# Designing a minibinder against a DUF433 domain-containing protein

A helical glutamate stands out on this DUF433 domain-containing protein, an acidic side chain in a site rich in leucines. The binder is a helical miniprotein of 74 residues. All structures and outcomes here are predicted by models, and none has been checked by experiment.

Target: MQKITLHSSIVTDTFICHGKPTFKGTRIMVWQVLDMLAQGATREEITEAFPSISTRHIKAALTYAGLLAKEGYVLINLHEKIPA

Starting binder: SDQFEKFERYVSNSKNLSKSKKKLILQAIREVERYKKKGDIKKGFKTLQRYAKRFLKKGVSPAYIINLLRLLNQ

Modelled complex:
């Protein structure tokens, strides 16, 4: 009951992987899939490595990463001043 | 609460958020801050759960939920 929805099929739960974003219903972290994609893994290689991961999860991971990359306020919360 | 104030200013001044998204996000920030100030982290967390679903529905970036969660847990 302590899950927070971050994006479609992506959640955080303090009791699962120390709150790192995971795919809902699994213990597979979003960063693991992103790492495999960055190293050139195919969708088939990813689903073979993580049988509970589907094409929809891979698309959600990429969309999620893009949404985070668009925001600059993370740096503000690391004590950077807010621009005028 | 200094970080909550900075977050509110960041949201209010955003050029990339619609008026309705700003209103929703600011509501979430203020409500979570209220529970944080009371020391009621459990209610703050439940509040954030409700807003997270609304943010997803309205197309608000998960970055705002992640930041609220971080502030709540400090």
């Amino acid at each position: 009951m302590q899950k927070i929805t971050l994006h479609s099929s992506i959640v955080t739960d303090t009791f699962i992987c120390h709150g790192k974003p995971t795919f809902k219903g699994t213990r597979i972290m979003v960063w693991q899939v992103l790492d495999m994609l960055a190293q050139g893994a195919t969708r088939e290689e990813i689903t073979e490595a993580f049988p509970s991961i589907s094409t929809r999860h891979i698309k959600a991971a990429l969309t999620y990463a893009g949404l985070l990359a668009k925001e600059g306020y993370v740096l503000i919360n690391l004590h950077e001043k807010i621009p005028a | 609460s200094d970080q909550f104030e900075k977050f509110e200013r960041y949201v209010s001044n955003s050029k990339n958020l619609s008026k309705s998204k700003k209103k929703l996000i600011l509501q979430a920030i203020r409500e979570v801050e209220r529970y944080k100030k009371k020391g009621d982290i459990k209610k703050g967390f439940k509040t954030l759960q409700r807003y997270a679903k609304r943010f997803l529905k309205k197309g608000v970036s998960p970055a705002y939920i992640i930041n609220l969660l971080r502030l709540l847990n400090q």

That glutamate is the target's E71. The binder's helix 4 meets it and the neighboring leucines, while helix 3 lies along the target's strand from I4 to H7. Each trial makes one or more swaps in the reference, the best design so far.

## L56V

The binder's L56, in helix 3, rests against the target's H7, so what does valine do there?

The modelled interaction gets stronger, and L56V enters the reference. V56 still touches H7. Elsewhere, binder K6 forms a salt bridge with target E80, and binder S61 and I65 meet target L67 and L6, although binder I66 leaves target L68. The shorter side chain may let the binder settle closer.

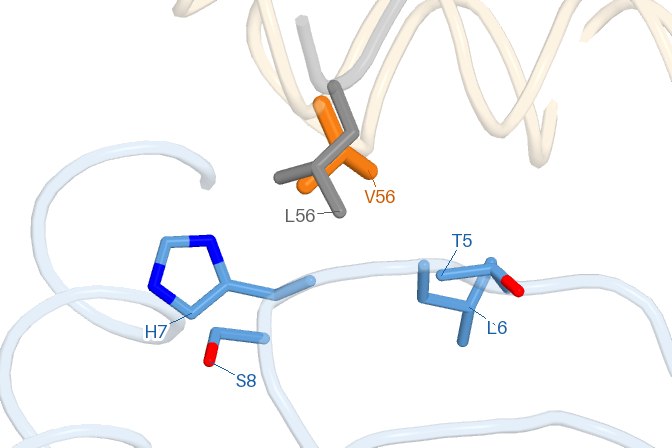
L56V beside target T5, L6, H7 and S8, with the old side chain gray, the new one orange and target residues blue. Only one of the repeated predictions is pictured each time, with dashes for its possible hydrogen bonds; the text follows the consensus of the predictions, so the two can differ.

## K6E + L48Y + V56P

Binder K6 pairs with target E80, L48 touches target I4 and V56 touches target H7. What happens when all three change?

Predicted affinity is far lower, and no reliable bound arrangement emerges. Charge repulsion, extra bulk and a helix-breaking proline are all plausible causes that this trial cannot separate.

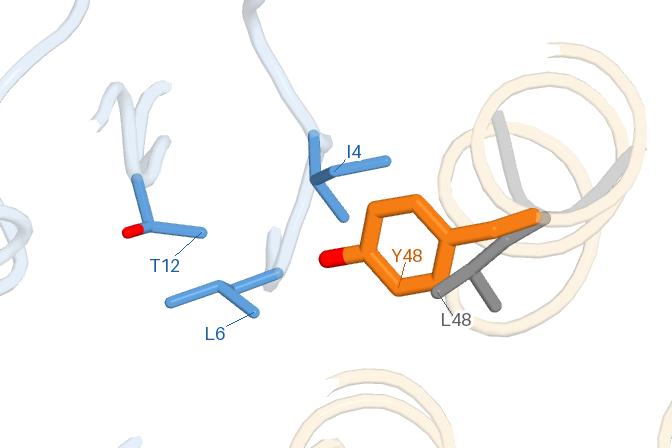
L48Y laid onto the reference pose, with target I4, L6 and T12.

## R70G

What does glycine do in place of R70, a binder helix 4 residue with no lasting target contact?

Predicted affinity is about the same, and the reference stands. G70 makes no steady contact either, and the salt bridge from binder K6 disappears. The arginine seems to contribute little.

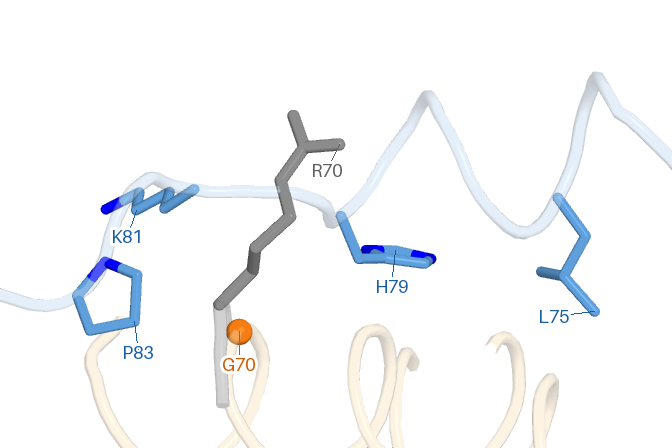
R70G near target L75, H79, K81 and P83.

## N16Q

The binder's loop residue N16 grazes target E71. How does the longer glutamine compare?

The modelled interaction is essentially unchanged, so N16 stays. Q16 finds no consistent partner, suggesting a peripheral position.

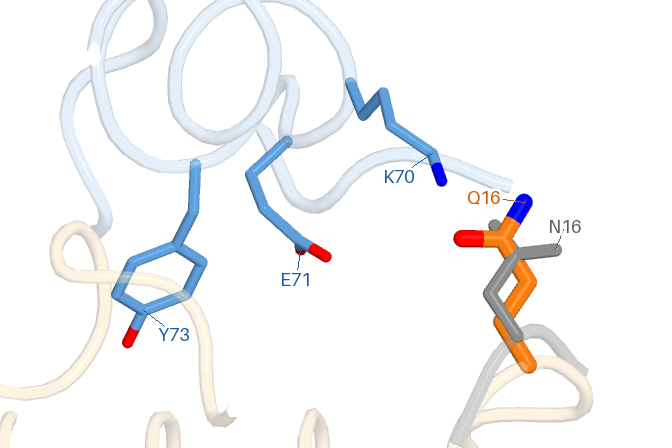
N16Q near target K70, E71 and Y73.

## K6I

What follows when isoleucine replaces the binder's K6, the helix 1 partner of target E80?

The swap is computed to be roughly neutral and is not kept. Binder I6 only brushes target L78. The lost salt bridge is apparently worth little, as is common for charge pairs exposed to water.

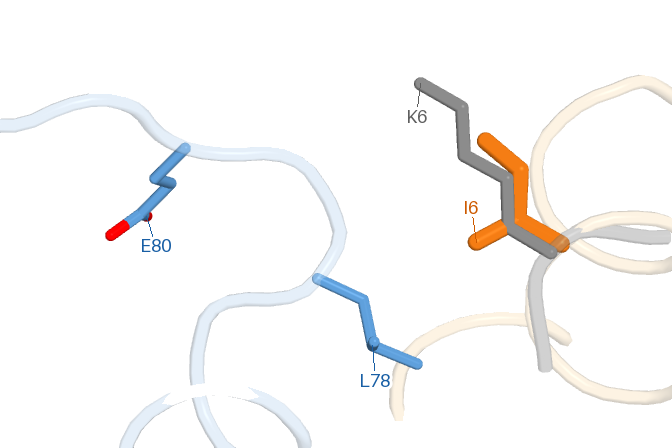
K6I with target L78 and E80.

## A52V

Binder A52, in helix 3, lightly touches target I4 and T5. How does valine fare here?

It is computed to be highly unfavorable, and the model cannot place the binder with confidence. Alanine probably faces the strand too closely to leave room for branching. Light contact need not mean spare space.

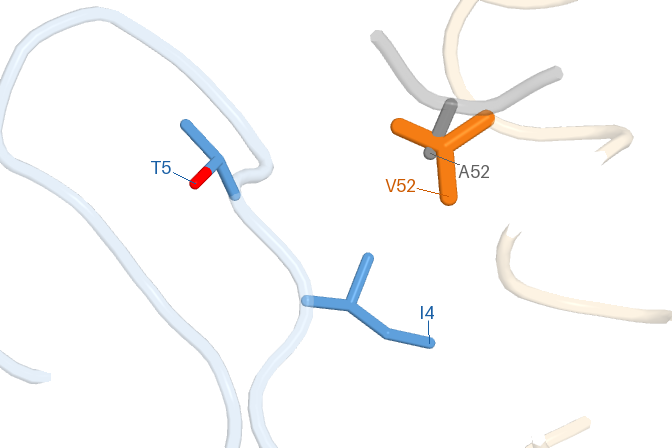
A52V facing target I4 and T5.

## L69S

What does a small polar serine do in place of the binder's L69, which leans on target I4 from helix 4?

The modelled interaction gets weaker. S69 hardly reaches I4, binder Q49 also loses its contact with I4, and the K6 salt bridge goes. The target's isoleucine likely needs a larger hydrophobic partner.

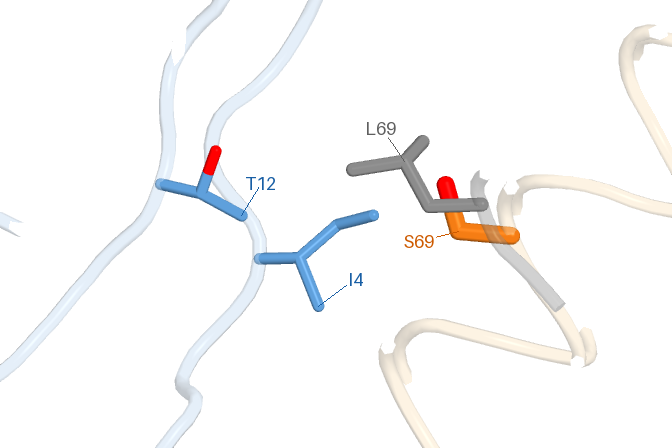
L69S with target I4 and T12.

## Q49I + A63H + Q74V

Binder Q49 hydrogen-bonds to the backbone of target K3 and touches I4, binder A63 sits against target E71, and the binder's terminal Q74 has no steady partner. What comes of replacing them together?

Predicted affinity is much lower, with no dependable binding geometry. Isoleucine cannot make the side-chain hydrogen bond, and histidine may crowd E71, but neither is tested alone.

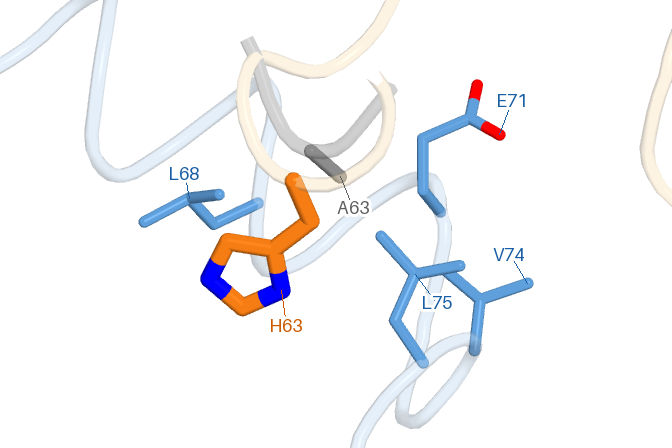
A63H with target L68, E71, V74 and L75.

## Q3R + L48R + A52G

In the binder, Q3 skims target L78, L48 touches target I4, and A52 just reaches I4 and T5. What is the effect of two arginines and a glycine?

The combination is computed to be very unfavorable, leaving the binder's placement uncertain. A charge beside hydrophobic I4 could be costly, and glycine could loosen helix 3, though the blame cannot be assigned.

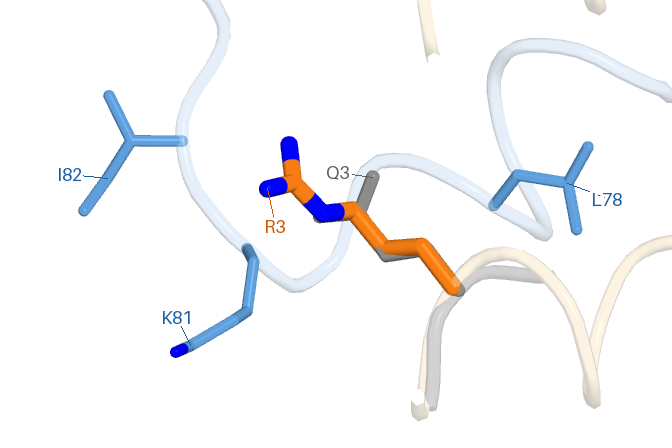
Q3R laid onto the reference pose, with target L78, K81 and I82.

## F7Y

Binder F7, in helix 1, makes glancing contact with target L78. What does adding a hydroxyl do?

Predicted affinity hardly moves, and the reference is unchanged. Y7 lies more fully against L78, but the K6 salt bridge and binder S61's packing against target L67 are lost. These changes may offset each other.

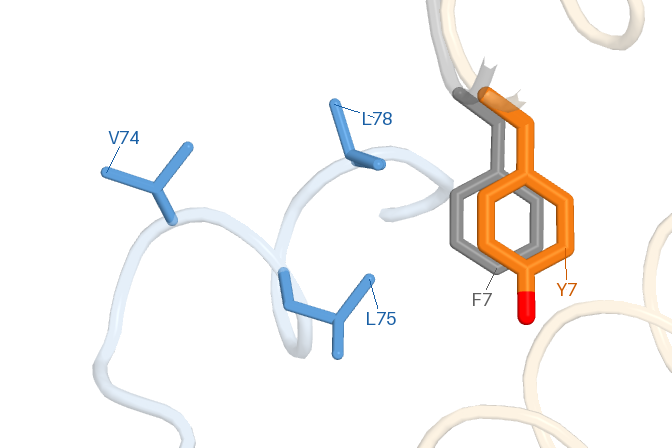
F7Y with target V74, L75 and L78.

## P62H

The binder's P62, at the start of helix 4, nestles among target L6, Y64, L67 and L68. How does histidine compare?

The modelled interaction gets far weaker, and no trustworthy complex results. Compact, nonpolar proline probably fits this hydrophobic hollow as a larger polar ring cannot, and it also suits a helix's first turn.

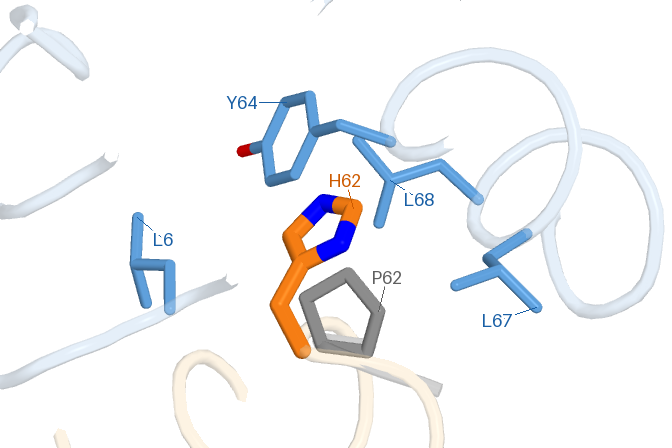
P62H laid onto the reference pose, with target L6, Y64, L67 and L68.

## Q49D

From helix 3, binder Q49 touches target I4 and hydrogen-bonds to the backbone of K3. What does the shorter, acidic aspartate do?

Predicted affinity is higher, and Q49D joins L56V in the reference. D49 still touches I4 but now hydrogen-bonds to both the backbone and side chain of target T5. Binder A52 and K53 close onto T5, while P62 loses target L6. A carboxylate can accept bonds from an amide and a hydroxyl together, which likely anchors the helix.

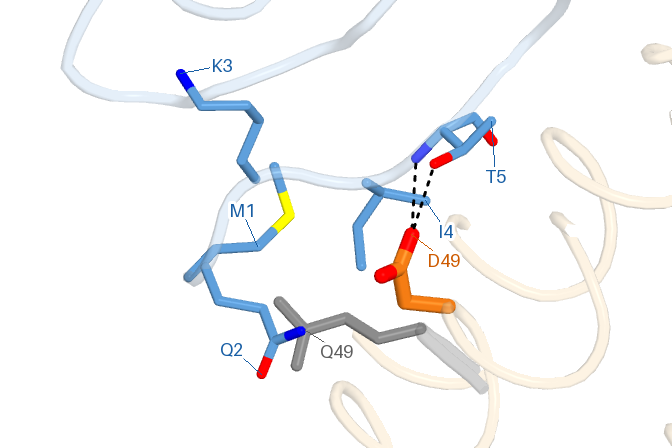
Q49D along target M1, Q2, K3, I4 and T5.

## F45M + P62W + Y64H

Binder F45 covers target Q2 and I4, and P62 contacts target Y64, L67 and L68. The binder's own Y64 hydrogen-bonds to target E71 and touches V74. What if all three are swapped?

Predicted affinity is sharply lower, and the model finds no convincing fit. Given P62H, the bulky tryptophan is a suspect, but the other swaps may contribute.

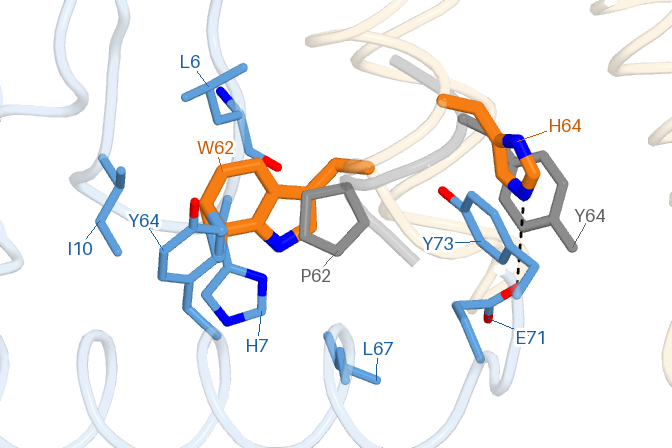
P62W + Y64H with target L6, H7, Y64, L67, E71 and Y73.

## I65D

What happens when aspartate replaces binder I65, which presses on target L6 from helix 4?

The modelled interaction gets much weaker. The binder shifts, and D65 only grazes target T5 and L6. Binder P62 regains L6, but D49, K53 and S61 lose their packing against target I4, T5 and L67, respectively. Burying a charge against leucine is the likely cost.

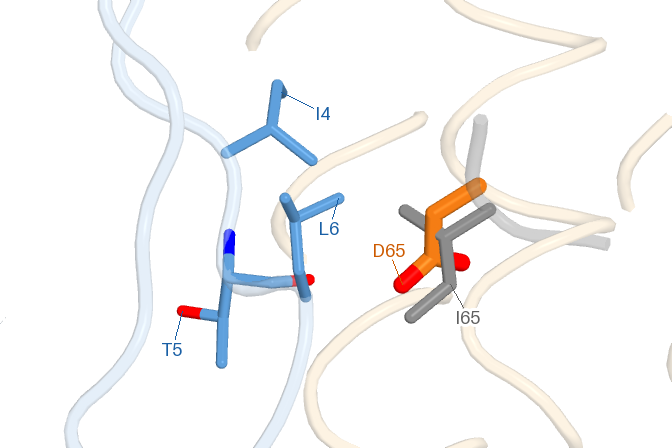
I65D with target I4, T5 and L6.

## F7L + F45Y + N67T

In the reference, binder F7 brushes target V74, F45 covers target Q2 and I4, and N67 lies against target V74 and L78. How do these swaps fare together?

They are computed to be favorable, and all are carried forward. Y45 keeps Q2 and I4 and also reaches target M1, while L7 and T67 lightly touch target V74 and L75. Binder V56 gains target S8, and L69 regains I4. Broader coverage of the target's N-terminus may help, but no swap can be credited individually.

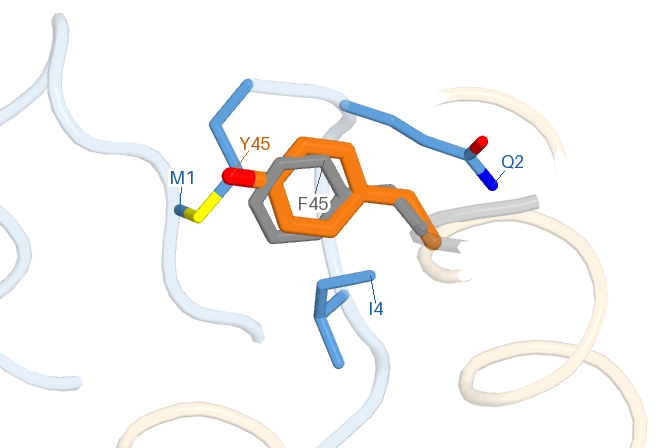
F45Y with target M1, Q2 and I4.

## P62F

What does phenylalanine, large and nonpolar, do in place of binder P62 against target Y64, L67 and L68?

Predicted affinity is far lower, with no well-defined bound position. Together with P62H, this suggests that hydrophobicity alone is insufficient and that proline's size or backbone shape matters.

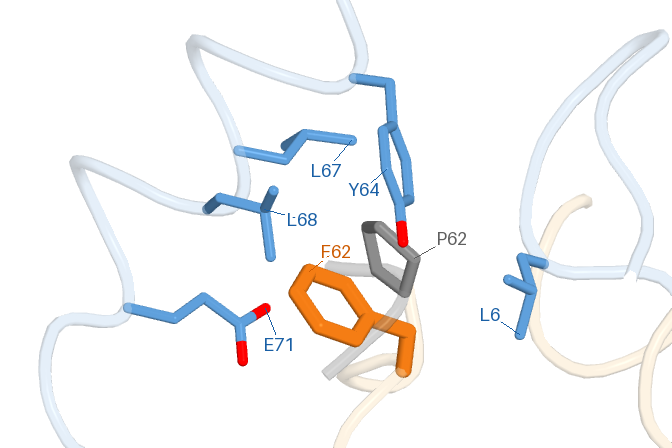
P62F with target L6, Y64, L67, L68 and E71.

## What this target asks of a binder

The best design carries L56V + Q49D + F7L + F45Y + N67T. Its predicted affinity is far higher than the starting binder's, and its interface is modelled with confidence.

Final binder: SDQFEKLERYVSNSKNLSKSKKKLILQAIREVERYKKKGDIKKGYKTLDRYAKRFVKKGVSPAYIITLLRLLNQ

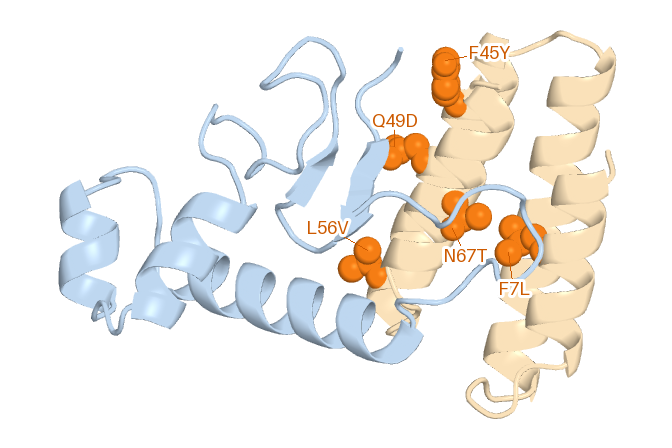
The final complex, with the target pale blue, the binder pale orange and side chains that differ from the start as orange spheres.

Along the target's strand, the predictions favor binder aspartate at 49 to hydrogen-bond with T5, small alanine at 52, and valine at 56 against H7. They also favor hydrophobic I65 and L69 over target L6 and I4. Binder Y45 and L48 complete the cover on I4, though neither is tested alone.

At the target's helix, the predictions favor binder proline at 62 against Y64, L67 and L68. Binder S61 bonds to the backbone of L67, and binder A63 and Y64 flank target E71, with the tyrosine hydrogen-bonding to it; their separate contributions remain untested.

The computed results argue against extra bulk at binder position 52, aromatic rings at 62, a negative charge at 65 and a small polar residue at 69. The single swaps tried at binder positions 6, 7, 16 and 70 make little predicted difference.